The target was 5-carboxymethyl-2-hydroxymuconate isomerase from Rhodobacterales.

Target sequence: MPHADLKYSPDLSFDPQAMFTAIEQTILAHDSGSGDCKCRSYPAEASNHTHLLIEISMLTKPHRDEAFTRTLRDAIAAAVKHHLTQSCYISLAITYSDAMYLTDRHDVG

Starting nanobody binder, numbered sequentially along the chain: QVQLQESGGGLVQAGGSLRLSCAASGSVSSNRIITWYRQAPGKQREWVATMFTDGMIIYASSVEGRFTLSRDNAKNTVYLQMNSLKPEDTAVYYCNLFQKRQGYWGQGTQVTVSS

Co-folded model of the target and the binder:
């Protein structure tokens, strides 16, 4: 289950739901076996510079090698830039979780 | 099942243009994501462009401004118009279609740009 955390300076404004959809669809297009991406946005209470930091965590899998990661990183960055109307710094990190990572669904019936 | 066939590749001089097609047949959904990749001999596969389900299009920085993605829904075909071609655009170009949580690949079409 991928996760995406979008941490940004308070002077940035963007449509977060459109951004989340673009990130999730980009991951699925490049890795059709991926689960849905859970996305969150975090406006900083205080910050310097105008910036967006995107941290994506994914489960480690054999096909998620350097070539895959470089391709996905570039595609997500391009998708994110489409939703930004202000000049800003962009940082994007993809990290991989190990087998101790739990994903589960809690249903309240 | 969905089947994809790329076409339109060939040999072209630098500065020239080509139009690639990705024709889809079978149970094609209107809610599909189309992605073009390319791979040069001895190199890793490189992302080129993606068209999302809502029609939004993103391009890799190496091709933005030169390549244009479009679609003809009546023919279930996506086109990659490649202008101002450079020798570094030489590669086999692949289309990928993602729908209903499944991905499909074409066989690829060769593009060769000579100086």
């Amino acid at each position: 289950m991928p996760h995406a955390d979008l941490k940004y300076s308070p002077d940035l404004s963007f449509d977060p739901q459109a951004m989340f959809t673009a990130i999730e669809q980009t991951i699925l297009a490049h890795d059709s076996g991926s689960g849905d991406c859970k996305c969150r946005s975090y406006p900083a209470e205080a910050s310097n510079h105008t910036h967006l930091l995107i941290e994506i965590s994914m489960l480690t899998k054999p096909h998620r090698d350097e070539a895959f990661t470089r391709t996905l990183r570039d595609a997500i960055a391009a998708a994110v830039k489409h939703h930004l109307t202000q000049s800003c710094y962009i940082s994007l990190a993809i990290t991989y979780s190990d087998a101790m990572y739990l994903t589960d669904r809690h249903d309240v019936g | 099942q969905v089947q994809l066939q790329e076409s339109g590749g060939g040999l072209v001089q630098a500065g020239g243009s080509l139009r690639l097609s990705c024709a889809a047949s079978g149970s094609v959904s209107s809610n599909r994501i189309i992605t073009w990749y390319r791979q040069a001999p001895g190199k890793q596969r490189e992302w080129v462009a993606t068209m999302f389900t809502d029609g939004m299009i993103i391009y890799a920085s190496s091709v933005e401004g030169r390549f244009t993605l479009s679609r003809d829904n009546a023919k279930n075909t996506v086109y990659l118009q490649m202008n101002s071609l450079k020798p570094e655009d030489t590669a086999v170009y692949y289309c990928n279609l993602f729908q209903k949580r499944q991905g499909y690949w074409g066989q690829g079409t060769q593009v060769t740009v000579s100086s």

All structures and effects described here came from a structural model, so they are plausible predictions that no measurement has confirmed.

The first mutant swapped the binder's Phe52 to Ser and Thr53 to Lys, both in CDR2, and scored far below the starting design. Phe52 had rested against the target's Gln25 and Thr26, and Thr53 had hydrogen-bonded to Gln25. The model could not place the mutant reliably. Losing the ring's nonpolar surface was a plausible cause, though the swaps were not separated.

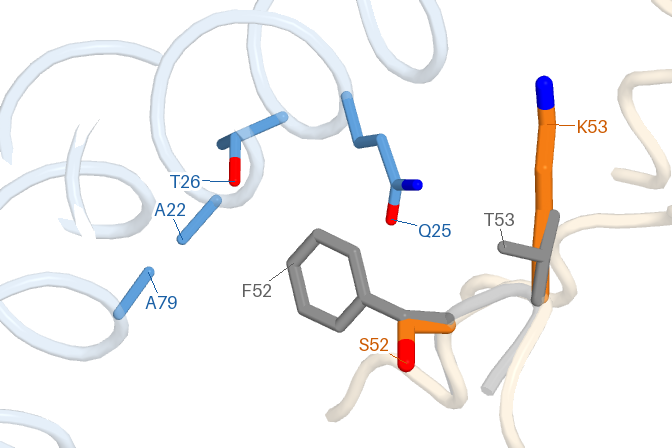
Phe52 to Ser and Thr53 to Lys near target Ala22, Gln25, Thr26 and Ala79, with old side chains gray, new ones orange and target residues blue. Dashes in these pictures mark polar contacts in a single prediction; only those that persist from model to model count as bonds in the text.

Ile57 to Pro in CDR2, with Gln102 to Lys in CDR3, was predicted to be neutral. The backbone hydrogen bond from position 57 to the target's His82 disappeared, as did binder Ile58's contact with that histidine, while binder Phe52 reached target Ala79. Lys102 merely grazed target Ser32, as the glutamine had. The starting design remained the running best.

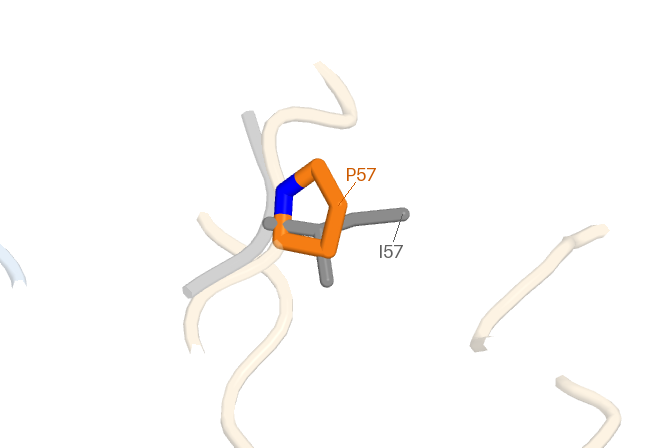
Ile57 to Pro, with no target residue near enough to draw.

Swapping Ile33 to Trp in CDR1 was expected to hurt binding. The isoleucine had lain against Gln25 and Ala29 on a target helix, whereas the tryptophan mutant had no dependable placement. The large, rigid indole was probably too bulky for that spot.

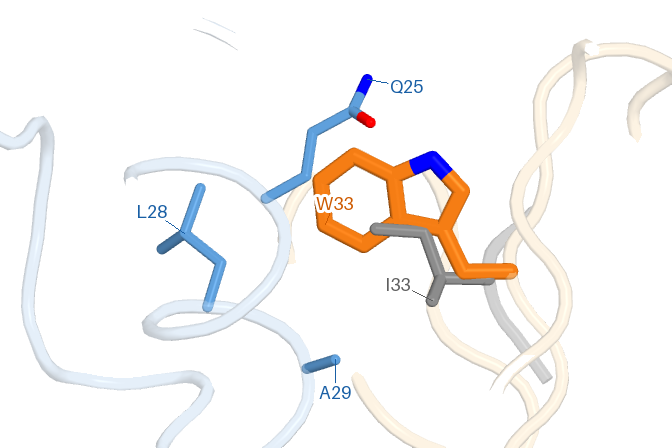
Ile33 to Trp beside target Gln25, Leu28 and Ala29.

With Ile57 to Met, computed binding went up, and this mutant became the running best. Ile57 had made a backbone hydrogen bond to the target's His82, which Met57 only brushed. The contacts did not explain the gain.

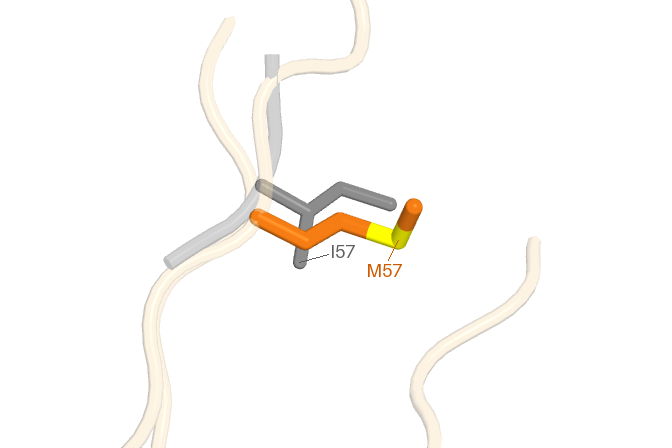
Ile57 to Met, with no target residue in drawing range.

Phe98 to Tyr in CDR3 ranked level with the running best and was not kept. Both rings sat against the target's Leu28, Ala29 and Ser32, and the added hydroxyl found no hydrogen-bond partner on the target.

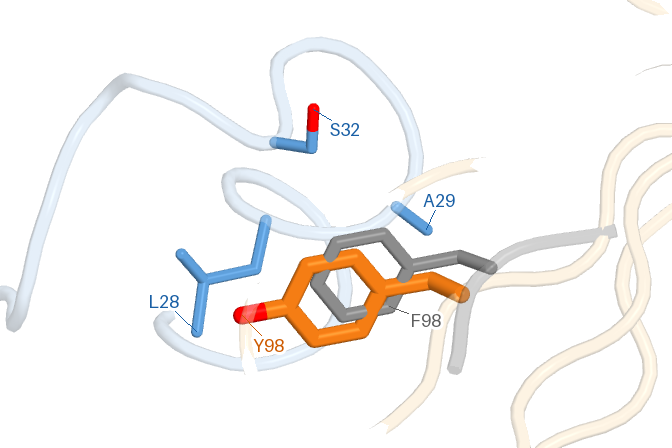
Phe98 to Tyr beside target Leu28, Ala29 and Ser32.

Arg101 to Phe, also in CDR3, was predicted to be strongly deleterious. The arginine had engaged a target loop, forming a salt bridge with Asp36 and a hydrogen bond to the Ser34 backbone. A phenyl ring offers neither charge nor hydrogen-bond donors, which likely explained why the model no longer settled on a binding arrangement.

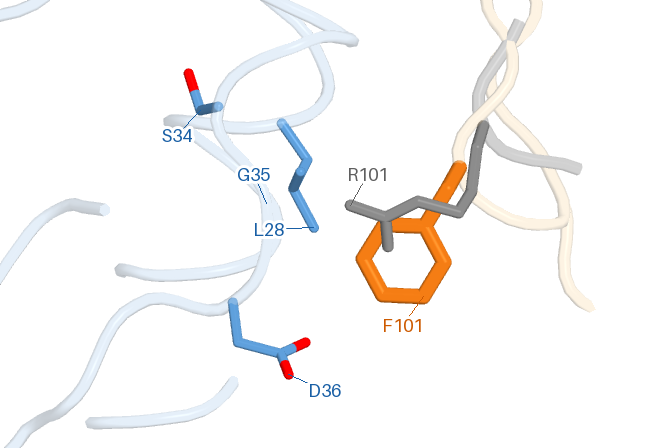
Arg101 to Phe near target Leu28, Ser34, Gly35 and Asp36.

Changing the binder's Thr35 to Tyr in CDR1 sent computed binding sharply down. Thr35 had only lightly touched the target's Ala29 and His30, and with tyrosine the complex became uncertain. Light contact evidently did not guarantee spare room, and the ring may have crowded the helix.

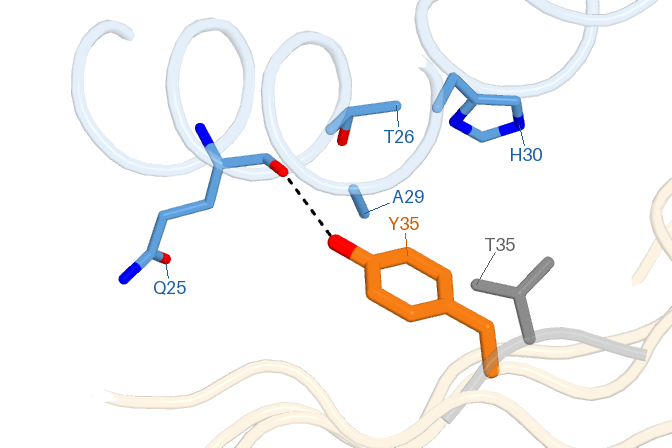
Thr35 to Tyr near target Gln25, Thr26, Ala29 and His30.

The Phe98 to Val mutant ranked higher and became the running best, carrying Met57 with it. Valine kept contact with the target's Ala29 and Ser32 but gave up Leu28, which binder Arg101 now leaned against. Binder Gly103 gained a backbone hydrogen bond to target Ser32, and binder Thr53 recovered its bond to target Gln25, while framework Gln44 lost contact with target Ala67. The smaller side chain may have let CDR3 settle closer than either aromatic ring had allowed.

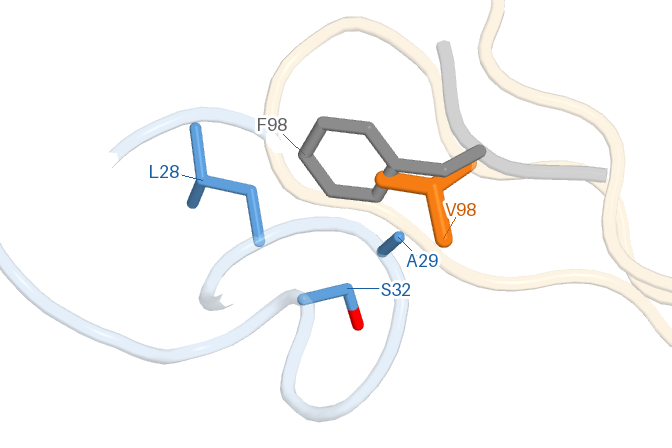
Phe98 to Val beside target Leu28, Ala29 and Ser32.

Asn31 to Ser in CDR1 left computed binding essentially unchanged and was set aside. Neither side chain touched the target consistently. The hydrogen bond between binder Thr53 and target Gln25 dropped out at no apparent cost.

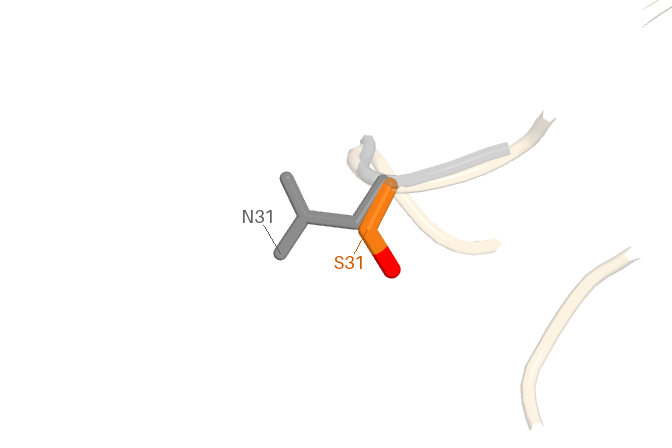
Asn31 to Ser, with no target residue close enough to show.

Met56 to His in CDR2 scored below the running best. Methionine had spanned the target's His82 and His83, but the new histidine reached only His82. A flexible, nonpolar chain seemed to cover this pair better than a shorter, polar ring.

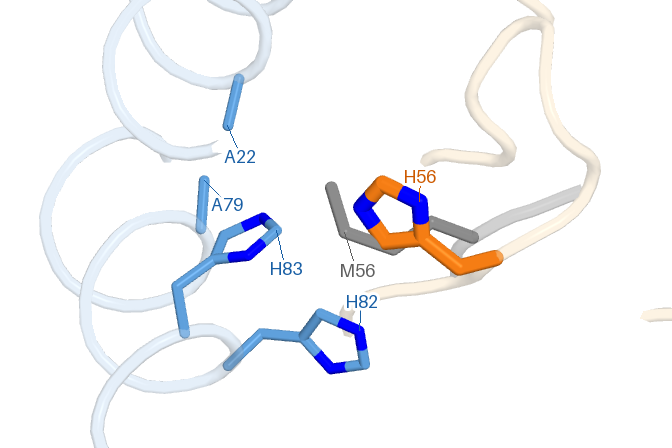
Met56 to His near target Ala22, Ala79, His82 and His83.

Pairing Ile33 to Phe in CDR1 with Asn96 to Ile in CDR3 was expected to hurt binding badly. Phe33 still met the target's Gln25 and Ala29, but Ile96 lacked even the asparagine's faint contact with Ala29. Although binder Thr35 moved against Ala29, framework Tyr37 lost its hydrogen bond to target His30, and binder Val98 came away from target Ala29 and Ser32. As with tryptophan, an aromatic at 33 may have disturbed the fit, but either swap could have been responsible.

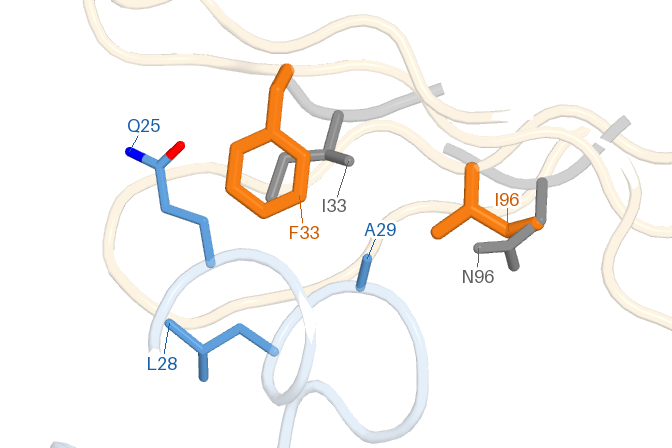
Ile33 to Phe and Asn96 to Ile near target Gln25, Leu28 and Ala29.

Phe52 to Leu in CDR2, with Gly103 to Thr in CDR3, scored about even with the running best and was not adopted. Leucine stayed on the target's Gln25 and traded Thr26 for Ala22. Thr103 preserved a hydrogen bond to target Ser32, and binder Thr53 gained a backbone bond to Gln25. This suggested that position 52 could manage without a ring if it remained sizeable and hydrophobic.

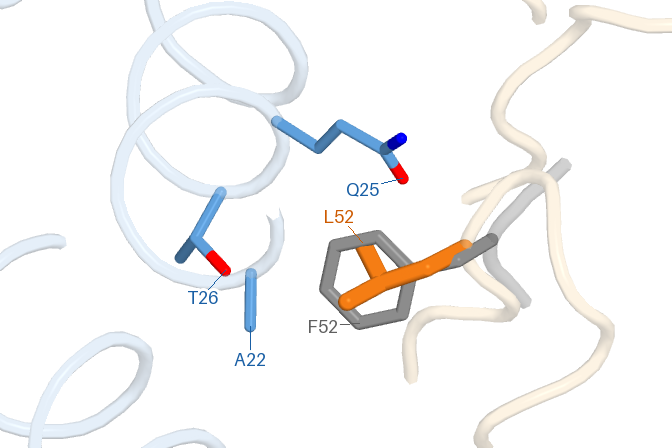
Phe52 to Leu beside target Ala22, Gln25 and Thr26.

The model predicted no real change from Tyr59 to Arg in CDR2 plus Gln102 to Ser in CDR3, and neither was kept. Before and after, these positions only skimmed the target's Ala78 and Ser32, respectively. Binder Phe52 gained contact with target Ala79 and binder Thr53 a backbone bond to target Gln25, while binder Arg101 left target Leu28. Both swapped positions appeared peripheral.

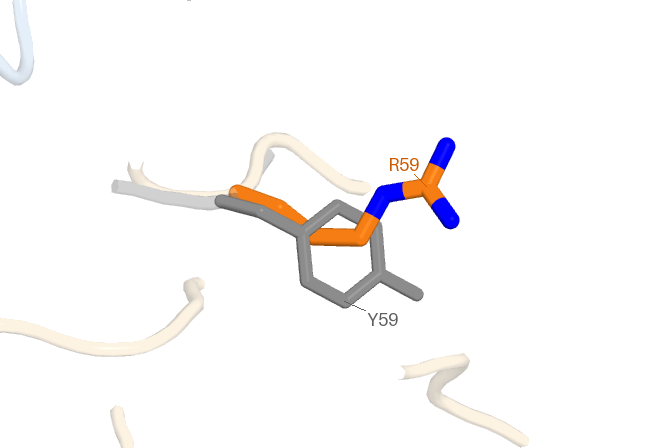
Tyr59 to Arg, with no target residue near enough to appear.

Gly103 to Asn was predicted to be neutral, leaving the running best in place. Like glycine's backbone and the earlier threonine, asparagine hydrogen-bonded to the target's Ser32, so it seemed to replace an interaction without adding one. Binder Thr53 again lost its bond to target Gln25.

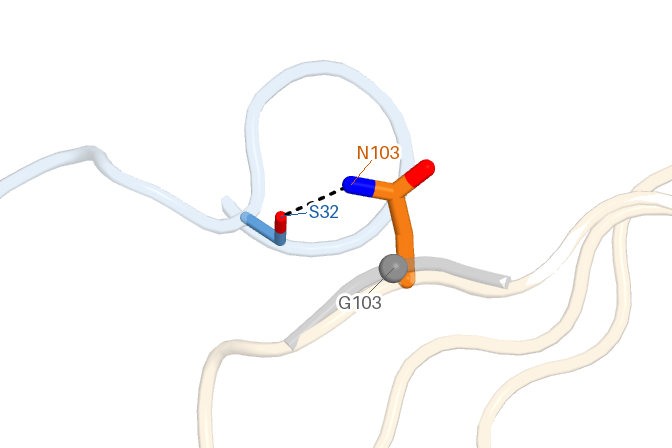
Gly103 to Asn beside target Ser32.

Thr35 to Glu ranked lower than the running best. Where threonine had made glancing contact, glutamate pressed against the target's Ala29 and hydrogen-bonded to His30, while binder Thr53 lost its bond to target Gln25. Fitting in a longer side chain and stripping water from its charge may have cost more than the new bond returned.

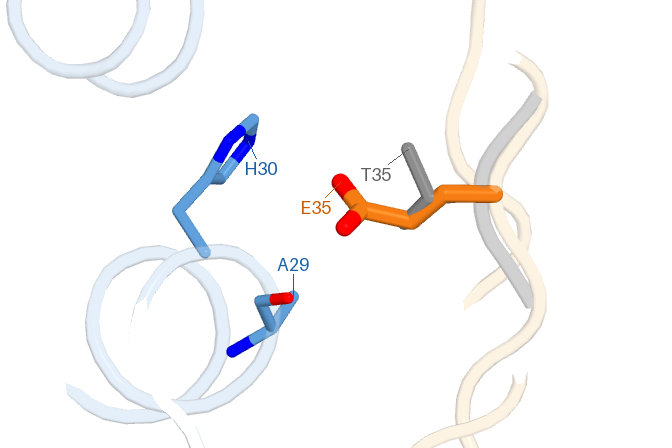
Thr35 to Glu beside target Ala29 and His30.

Thr53 to Arg and Ile58 to Val, both in CDR2, were together predicted to be beneficial, and the mutant became the running best. Thr53 had hydrogen-bonded to the target's Gln25, whereas Arg53 bonded to it through the backbone and also lay against it. Val58 kept target Ala78 and Ala79 but lost the isoleucine's contact with Ala75. Binder Phe52 shifted from target Thr26 to Ala22 and Ala79, and binder Arg101 left target Leu28. CDR2 may have seated better across the two helices, though neither swap could be credited alone. The result also hinted that Ser52, more than the positive charge of Lys53, had troubled the first mutant.

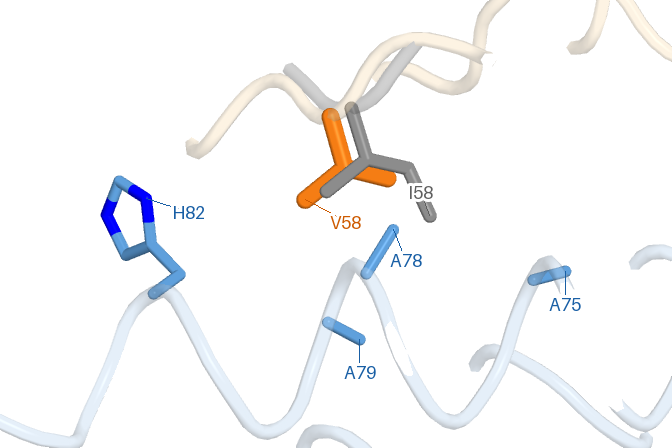
Ile58 to Val near target Ala75, Ala78, Ala79 and His82.

Computed binding held steady with Ile33 to Leu, which was not carried forward. Leucine retained the target's Gln25 and Ala29 and added Leu28. Binder Phe52 moved from target Ala79 back to Thr26, and binder Met57 formed a backbone hydrogen bond to target His82. An aliphatic chain of the same size apparently fitted, though the extra contacts brought no predicted gain.

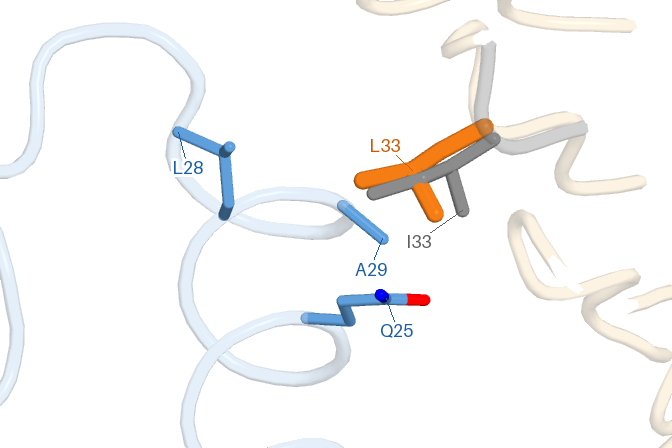
Ile33 to Leu beside target Gln25, Leu28 and Ala29.

Combining Thr35 to Ser in CDR1 with Thr50 to Leu in CDR2 made computed binding go down. Both threonines had been at the fringe of the target's Ala29 and His30. Ser35 grazed only Ala29, while Leu50 sat against target Thr26 and Ala29. Binder Ile33 lost Ala29, and binder Val58 lost target Ala79. The leucine may have displaced these neighbours, but the serine's share was unknown.

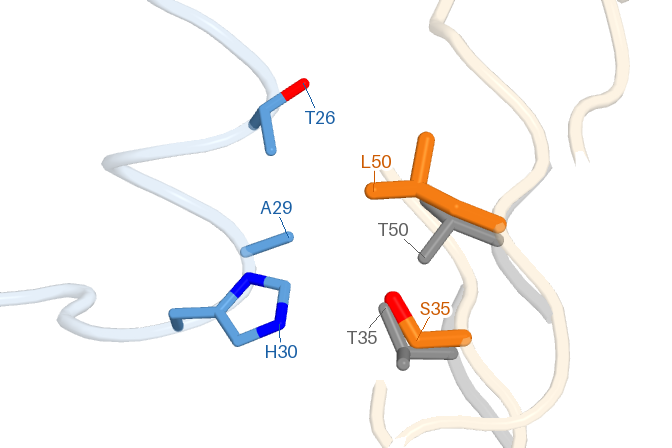
Thr50 to Leu and Thr35 to Ser near target Thr26, Ala29 and His30.

The best design overall carried Thr53 to Arg, Ile57 to Met, Ile58 to Val and Phe98 to Val. It ranked far higher than the start, and its interface was modelled with confidence.

Final sequence: QVQLQESGGGLVQAGGSLRLSCAASGSVSSNRIITWYRQAPGKQREWVATMFRDGMMVYASSVEGRFTLSRDNAKNTVYLQMNSLKPEDTAVYYCNLVQKRQGYWGQGTQVTVSS

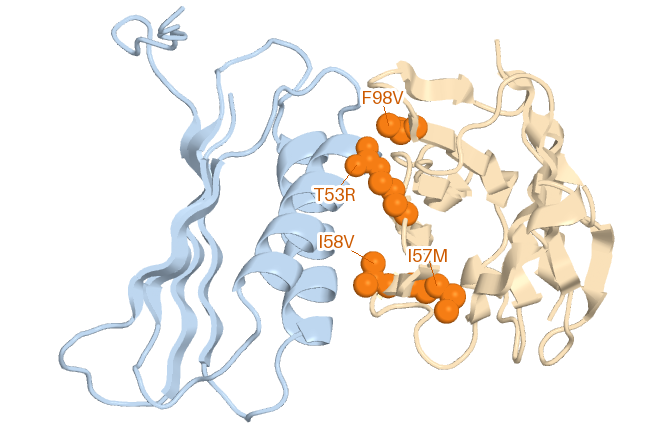
The final complex, with the target pale blue, the binder pale orange and side chains that differ from the start as orange spheres.

The predictions favored modest hydrophobic side chains against the target's alanine-rich helices: binder Ile33 or Leu33 on Gln25 and Ala29, Val98 on Ala29 and Ser32, and Val58 on Ala78 and Ala79. They also favored Phe or Leu at binder position 52, Met56 across target His82 and His83, and, for unclear reasons, Met57. The binder's framework Tyr37 and Trp47, never swapped, flanked target His30, with Trp47 extending to Ala75 and Ala78.

Among polar contacts, the model preferred binder Arg101 facing the target's Ser34 and Asp36. Binder Arg53 on target Gln25 was favored in company with Val58, and binder Gly103 sufficed for a hydrogen bond to target Ser32. Binder positions 31, 59 and 102 tolerated the swaps tried.

The predictions argued against aromatics at binder position 33, bulk or negative charge in place of Thr35, histidine at 56 and loss of the arginine at 101, as well as the pairs Ser52 with Lys53, Phe33 with Ile96, and Ser35 with Leu50. Around target Ala29, they favored compact side chains that left neighbouring contacts intact.